An exposed β-strand poses a double chemical problem: its backbone offers hydrogen bonds to a partner strand, while its side chains present a mixture of greasy and charged surfaces that the partner must also accommodate. Our example is an AsnC/Lrp ligand binding domain-containing transcription regulator from candidate division MSBL1, and the binder is a 79-residue miniprotein. All structures and binding outcomes here come from computation, and none is an experimental measurement.

Target sequence: MPEAVVLIAAESRILARVKPSPEDILEKVSQLEGVQKAAVITGPYDIAAWVEADSMDKITQTLIEKIRSIEGVKKTVTHMVIRSK

Starting binder: DPILLLELDKYNSPEDFKEDLANMPPEKYTYDLTPEDRAQIEKVLKMFGVDPKDFNGGGIAANPEKNLIIRVVEADDDQ

Predicted starting complex, target first:
């Protein structure tokens, strides 16, 4: 089964002093089908998600685009496993 | 043999894409790619309209129309 790790950077800018929190984004990411685990993390990215789907196309064309549509998401970095051993 | 990852950096802002691409170091991976690894990489590259020849020369490829950078990276090289 194809798998990926998705790193999500949230907008850090304050627009009229209102922005989605990383916890708000995490909740929406966790509700998406195919997301096996997600967490708020430290470092240059705000959220990490482990995803699985029936095909690489579903990861790259469907799931990632749903993540990118979440308000407050600035950038996604998807790591797809080519070789795991 | 290391774990190999295909990294897709997808930006919501063209300005962020251009800045990161211009500042990205010229990286070459030193790993041998099996025919299976190469086929998988090429499948993903074709999905995103990226010329597979770019990985033959440097391991970084980009599609500016999608604000997308694609790289091969090693996950276990940091031991």
């Amino acid at each position: 089964m194809p798998e990926a790790v998705v790193l999500i950077a949230a907008e850090s800018r304050i627009l009229a002093r209102v922005k989605p929190s990383p916890e708000d984004i995490l909740e929406k990411v966790s509700q998406l089908e195919g997301v096996q685990k997600a967490a708020v993390i430290t470092g240059p990215y705000d959220i990490a998600a482990w995803v699985e789907a029936d095909s690489m196309d579903k990861i790259t064309q469907t799931l990632i685009e749903k993540i990118r549509s979440i308000e407050g998401v600035k950038k996604t970095v998807t790591h797809m496993v080519i070789r795991s051993k | 043999d290391p774990i190999l990852l295909l990294e897709l950096d997808k930006y919501n802002s063209p300005e962020d894409f251009k800045e990161d691409l211009a500042n990205m170091p010229p990286e070459k991976y030193t790993y041998d790619l099996t025919p299976e690894d190469r086929a998988q990489i090429e499948k993903v590259l074709k999905m995103f309209g990226v010329d597979p020849k770019d990985f033959n020369g440097g391991g970084i490829a980009a599609n500016p129309e999608k604000n997308l950078i694609i790289r091969v990276v090693e996950a276990d090289d940091d031991q």

The binder's first strand pairs with the target strand running from Lys74 to Lys85, and its second helix reaches the target helix bearing Asp57 and Thr60. Each variant is made from, and compared with, the best design so far, which we call the template.

The predicted binding call for Asn12Gly is a large loss. In the loop just past the first strand, binder Asn12 hydrogen-bonds to target Arg68 and the backbone of Val73, and pairs with Lys74. The variant has no reliable pose. Glycine removes the amide and frees the backbone, which probably loosens this end of the pairing.

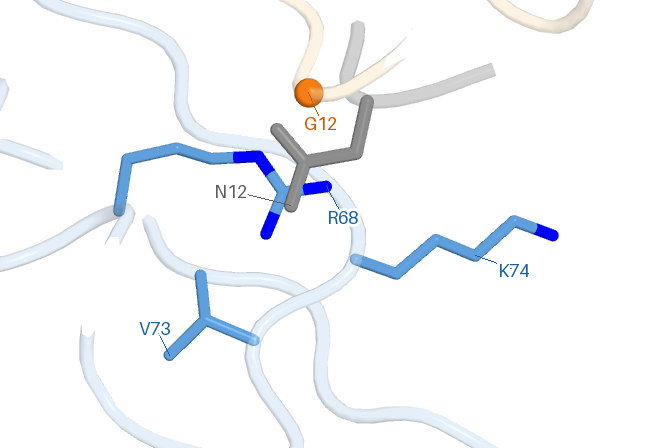
Asn12Gly near target Arg68, Val73 and Lys74, with the old side chain gray, the new orange and target residues blue. These views use one predicted model apiece and draw its polar contacts as dashes; some don't hold up in repeat predictions, and the text doesn't count them.

The computed outcome for Ile3Thr with Leu6Phe, relative to the template, is a loss. Binder Ile3 only grazes target Arg83 and Ser84, whereas Leu6, in mid-strand, pairs with Met80 and rests against Ile82. Leu6 is the likelier culprit, but the substitutions arrive together and the resulting pose is uncertain.

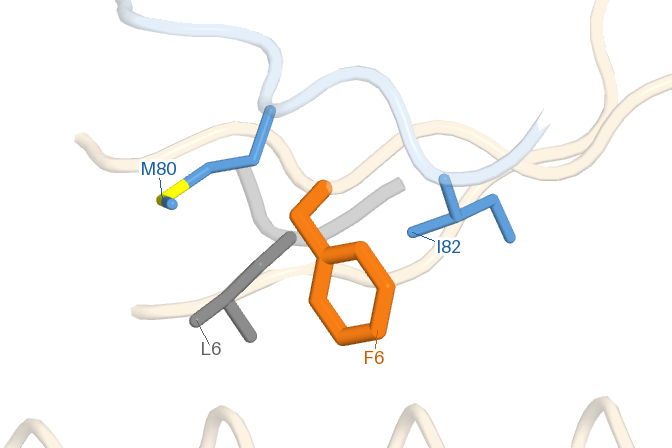
Leu6Phe beside target Met80 and Ile82.

If we introduce Leu6Phe alone, we see much looser predicted binding. Again the binder cannot be placed with confidence, so this substitution suffices to do damage. Phenylalanine is hydrophobic too, which suggests that shape matters: a rigid ring may not fit where leucine meets target Ile82.

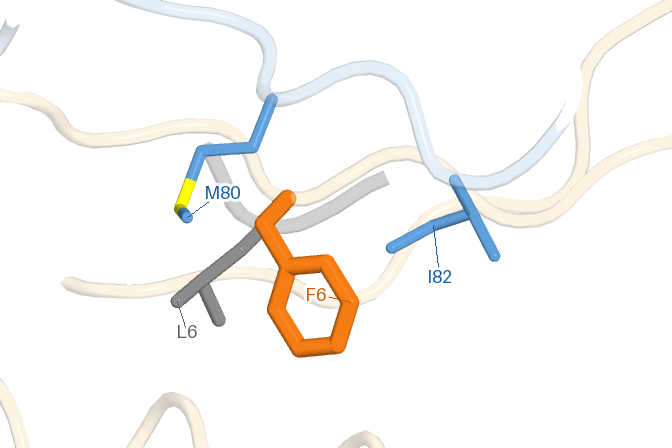
Leu6Phe as a single substitution, with target Met80 and Ile82.

For the Leu4Ile, Leu5Ala variant, the modelled verdict is a badly impaired binder. Binder Leu4 pairs with target Ile82 and Arg83, while Leu5 covers His79 and Val81. No dependable pose remains. Alanine gives up nonpolar surface and isoleucine moves a branch next to the backbone; either could be responsible.

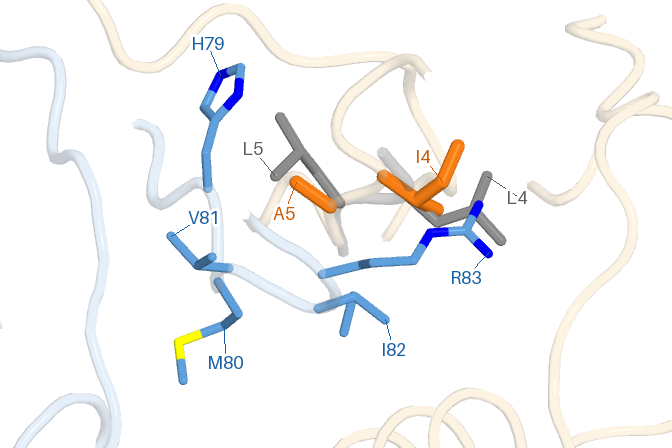
Leu4Ile and Leu5Ala along target His79 through Arg83.

The predicted call for Ile3Glu with Lys10Gln is a gain. Binder Lys10 forms a salt bridge with target Glu65 but also sits near the like charge of Arg68. Neutral Gln10 gives up the bridge while still leaning on Arg68 and pairing with Thr76. Glu3, like Ile3, makes only glancing contact. Relief of repulsion is a plausible explanation, although neither substitution is tested alone. Both enter the template.

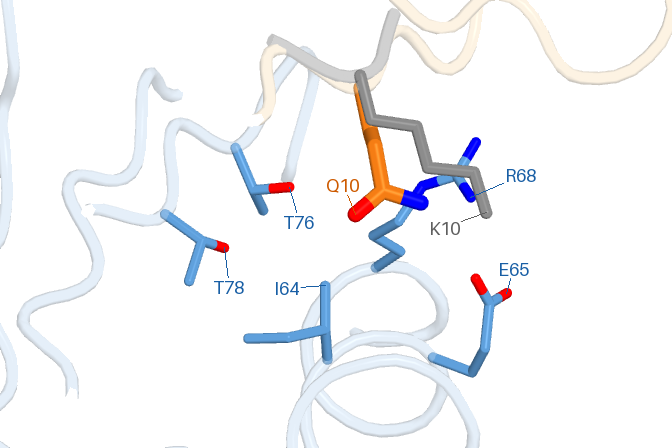
Lys10Gln among target Glu65, Arg68 and Thr76.

Against this new template, the expected outcome for Leu6Asp, Leu8Thr and Gln10Trp is a large loss. The binder's two leucines lie against target Ile82, Thr78 and Met80, and Gln10 against Arg68. The variant finds no convincing pose. Making the hydrophobic face polar is probably costly, and tryptophan may crowd Arg68, but we cannot divide the blame.

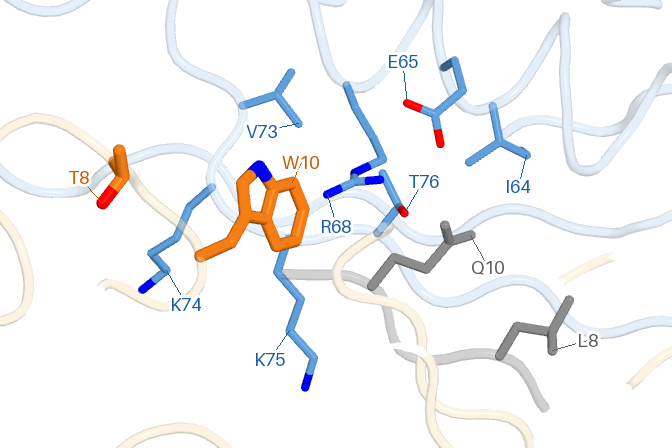
Gln10Trp and Leu8Thr, laid onto the template's pose, near target Glu65, Arg68 and Thr76.

Introduce Leu6Tyr, Glu7Lys and Asp37Asn, and predicted binding becomes far looser. Binder Glu7 lies on target Val77 and hydrogen-bonds to His79; Asp37, in the second helix, only brushes Ile82 and Arg83 in this template. The variant's placement is unreliable. Another ring at position 6 is suspect, as is reversing the charge beside His79.

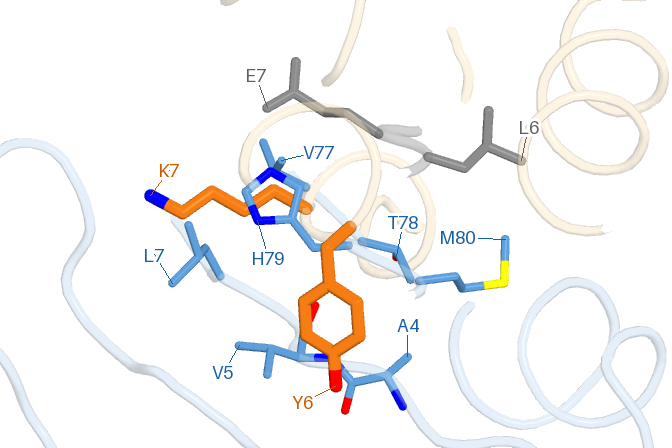
Leu6Tyr and Glu7Lys, laid onto the template's pose, near target Val77, His79 and Met80.

For Asp1Ser with Leu6Tyr, the computed verdict is a severely impaired binder. Binder Asp1 scarcely reaches target Lys85, so there is little contact to lose there. The lack of a credible pose more likely reflects tyrosine fitting poorly by Met80 and Ile82, echoing phenylalanine.

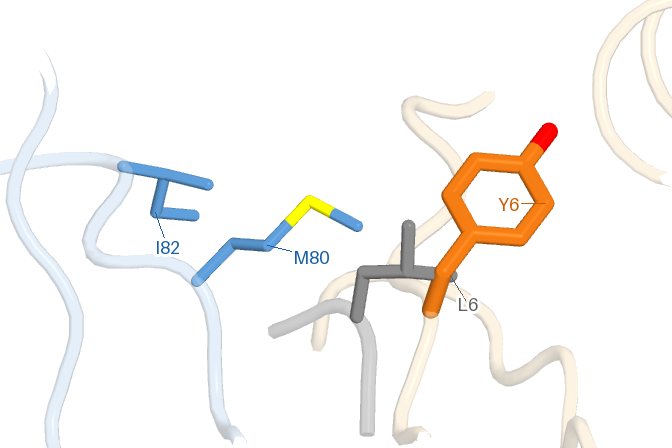
Leu6Tyr next to target Met80 and Ile82.

The predicted call for Val44Ile is essentially no change. In the binder's second helix, either side chain touches target Met80, and binder Val72 also meets Ile82 in this variant. There seems to be room for an extra methylene but little reward for it. The template keeps valine.

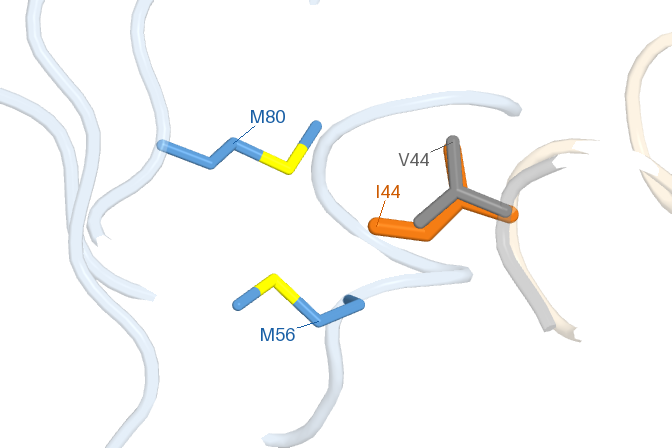
Val44Ile facing target Met56 and Met80.

The modelled outcome for Val44Trp with Lys66Gln, compared with the template, is a large loss. Binder Lys66 sits in a loop and hardly contacts target Arg68, while Val44 meets Met80 directly. No pose is trustworthy. An indole may overfill a space that accepts isoleucine, though Lys66Gln could contribute.

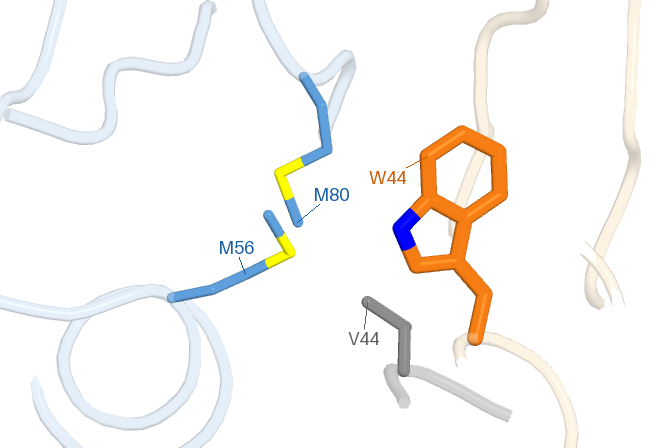
Val44Trp facing target Met56 and Met80.

With Leu5Tyr, Leu6Ile and Leu8Lys, we see much looser predicted binding. These binder leucines together cover the target strand from Thr78 to Ile82, and without them the pose is unresolved. Lysine brings charge to a nonpolar contact, while tyrosine and isoleucine alter the shape of others. Their separate effects are unknown.

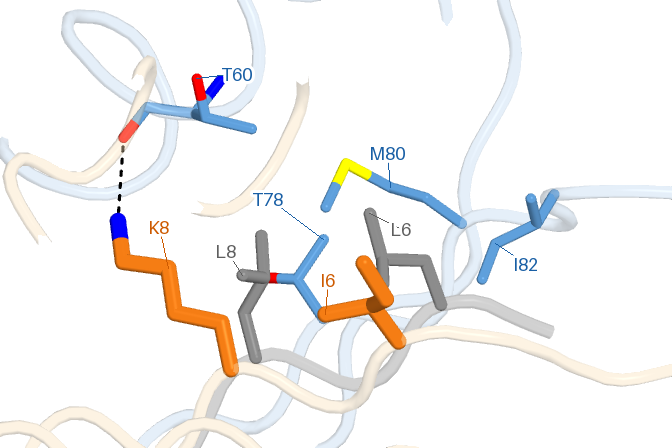
Leu8Lys and Leu6Ile near target Thr78, Met80 and Ile82.

For Met47Asn, the computed verdict is a roughly equivalent binder. In this template, Met47 of the second helix only skims target Asp57, Thr60 and Gln61. Asn47 hydrogen-bonds to Asp57, and binder Asp32 gains a backbone hydrogen bond with Arg83. Such bonds may merely replace bonds to water. Methionine stays.

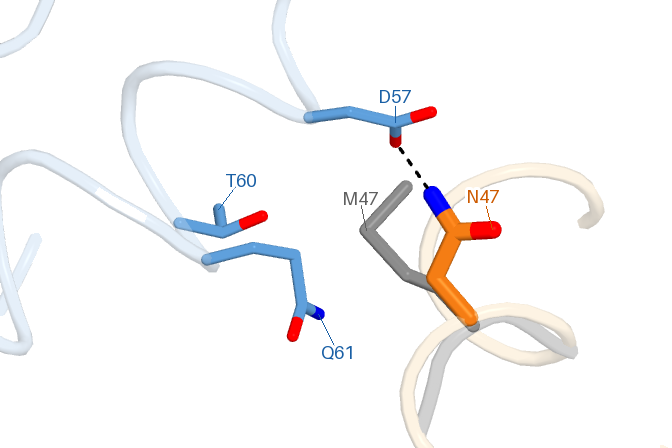
Met47Asn beside target Asp57, Thr60 and Gln61.

The predicted call for Asn12Tyr with Asp20Val is a large loss. Tyrosine cannot readily reproduce the close bonds from binder Asn12 to target Arg68 and Val73, and valine in the first helix cannot keep Asp20's salt bridge with Lys75. Both changes remove polar anchors from the same region, perhaps explaining why no clear pose emerges.

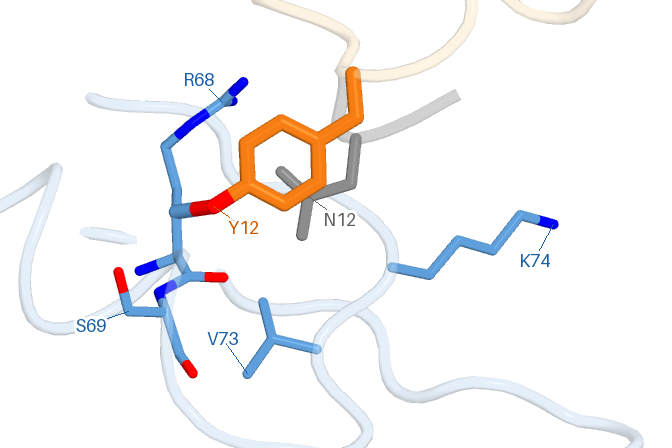
Asn12Tyr near target Arg68, Val73 and Lys74.

The expected outcome for Asp1Gly, Asp9Asn and Asp78Leu, relative to the template, is a gain. Binder Gly1 now pairs with the backbone of target Lys85. Asn9 loses aspartate's salt bridge with Lys75 but stays on Val77, and Leu78, at a loop position previously without steady contact, settles against His79. Nearby, binder Pro2 meets Val81, and Glu3 both pairs and forms a salt bridge with Arg83. Longer strand pairing and added nonpolar contact may outweigh the lost bridge, but credit belongs to the set. All three join the template.

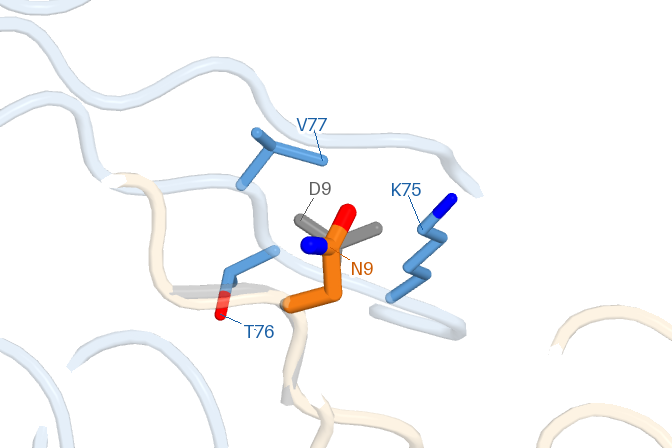
Asp9Asn alongside target Lys75, Thr76 and Val77.

If we introduce Gln40Lys, we see tighter predicted binding. Gln40, in the binder's second helix, only approaches target Met56, Val81 and Ile82. Lys40 lies against Met56 and Ile82 and hydrogen-bonds to the Ile82 backbone, while binder Lys43 also comes to rest on Met56. Lysine probably suits this spot because its long hydrocarbon stem covers nonpolar surface while its amino group reaches a carbonyl. It is carried forward.

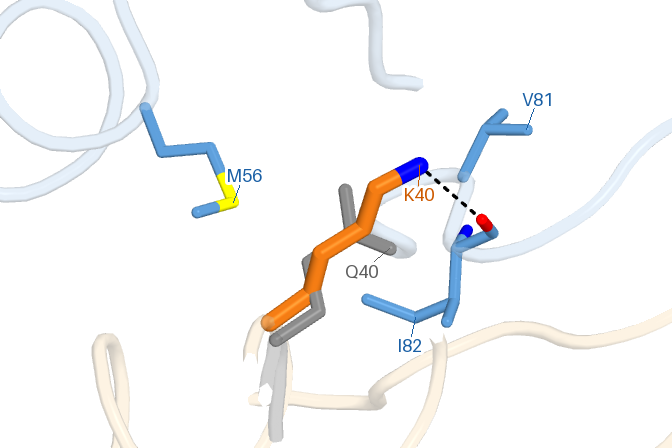
Gln40Lys with target Met56, Val81 and Ile82.

For Pro2Asp, Leu4Val and Asn12Glu, the modelled verdict is a greatly impaired binder. Binder Asp2 loses proline's contact with target Val81, while Val4 retains leucine's partners. Glu12 gains a salt bridge with Arg68 but loses asparagine's hydrogen bonds to the Arg68 and Val73 backbones, which a carboxylate cannot donate. Binder Glu3 now touches Ser84 but releases Arg83, and Gly1 releases Lys85. The pairing appears to weaken at both ends despite the new bridge.

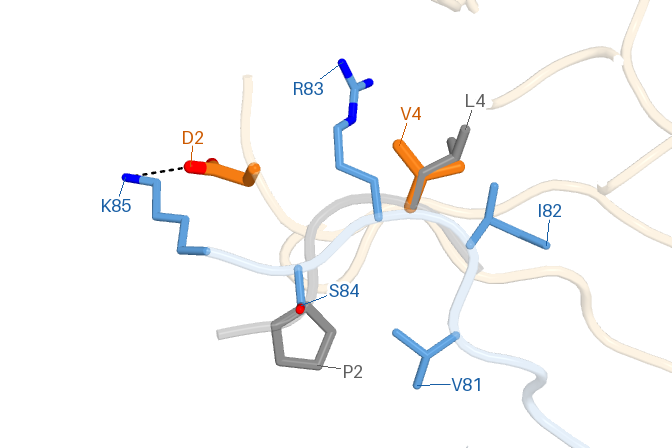
Leu4Val and Pro2Asp along target Val81 through Lys85.

The best design overall is therefore the template carrying Asp1Gly, Ile3Glu, Asp9Asn, Lys10Gln, Gln40Lys and Asp78Leu. It is predicted to bind far better than the start, with a confidently modelled interface.

Final binder: GPELLLELNQYNSPEDFKEDLANMPPEKYTYDLTPEDRAKIEKVLKMFGVDPKDFNGGGIAANPEKNLIIRVVEADDLQ

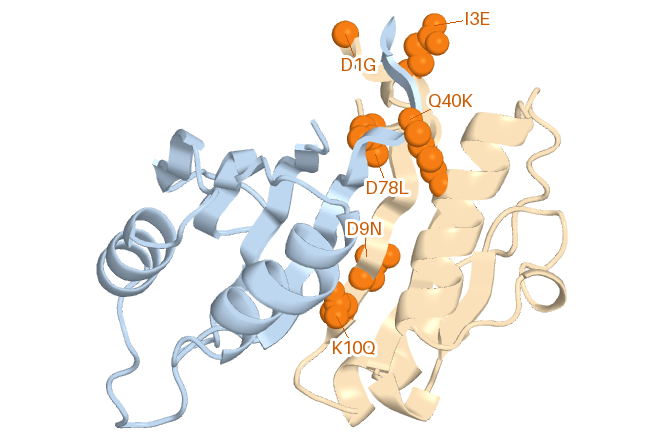
The final complex, with the target pale blue, the binder pale orange and side chains that differ from the start as orange spheres.

For this target, the predictions favor a binder strand paired along the whole stretch from Lys74 to Lys85. Its middle calls for leucine-shaped side chains at binder positions 4, 5, 6 and 8, against target Thr78 through Arg83. The evidence is firmest for Leu6, where phenylalanine alone is damaging; the others change only in combination.

Around that core, the favored design places Asn12 where it can donate hydrogen bonds to the target backbone, and neutral Gln10 between target Glu65 and Arg68. Binder Glu7 and Leu78 meet target His79, Asp20 meets Lys75, and Glu3 and Asp37 meet Arg83. In the second helix, the predictions favor Lys40 against target Met56 and Ile82, accept valine or isoleucine at 44, and accept methionine or asparagine at 47.

They argue against rings at position 6 and, less directly, against charge at 6 or 8, great bulk at 44, and replacing Asn12. A salt bridge alone is a poor guide here: preserved backbone pairing and well-fitted nonpolar contact appear to matter more.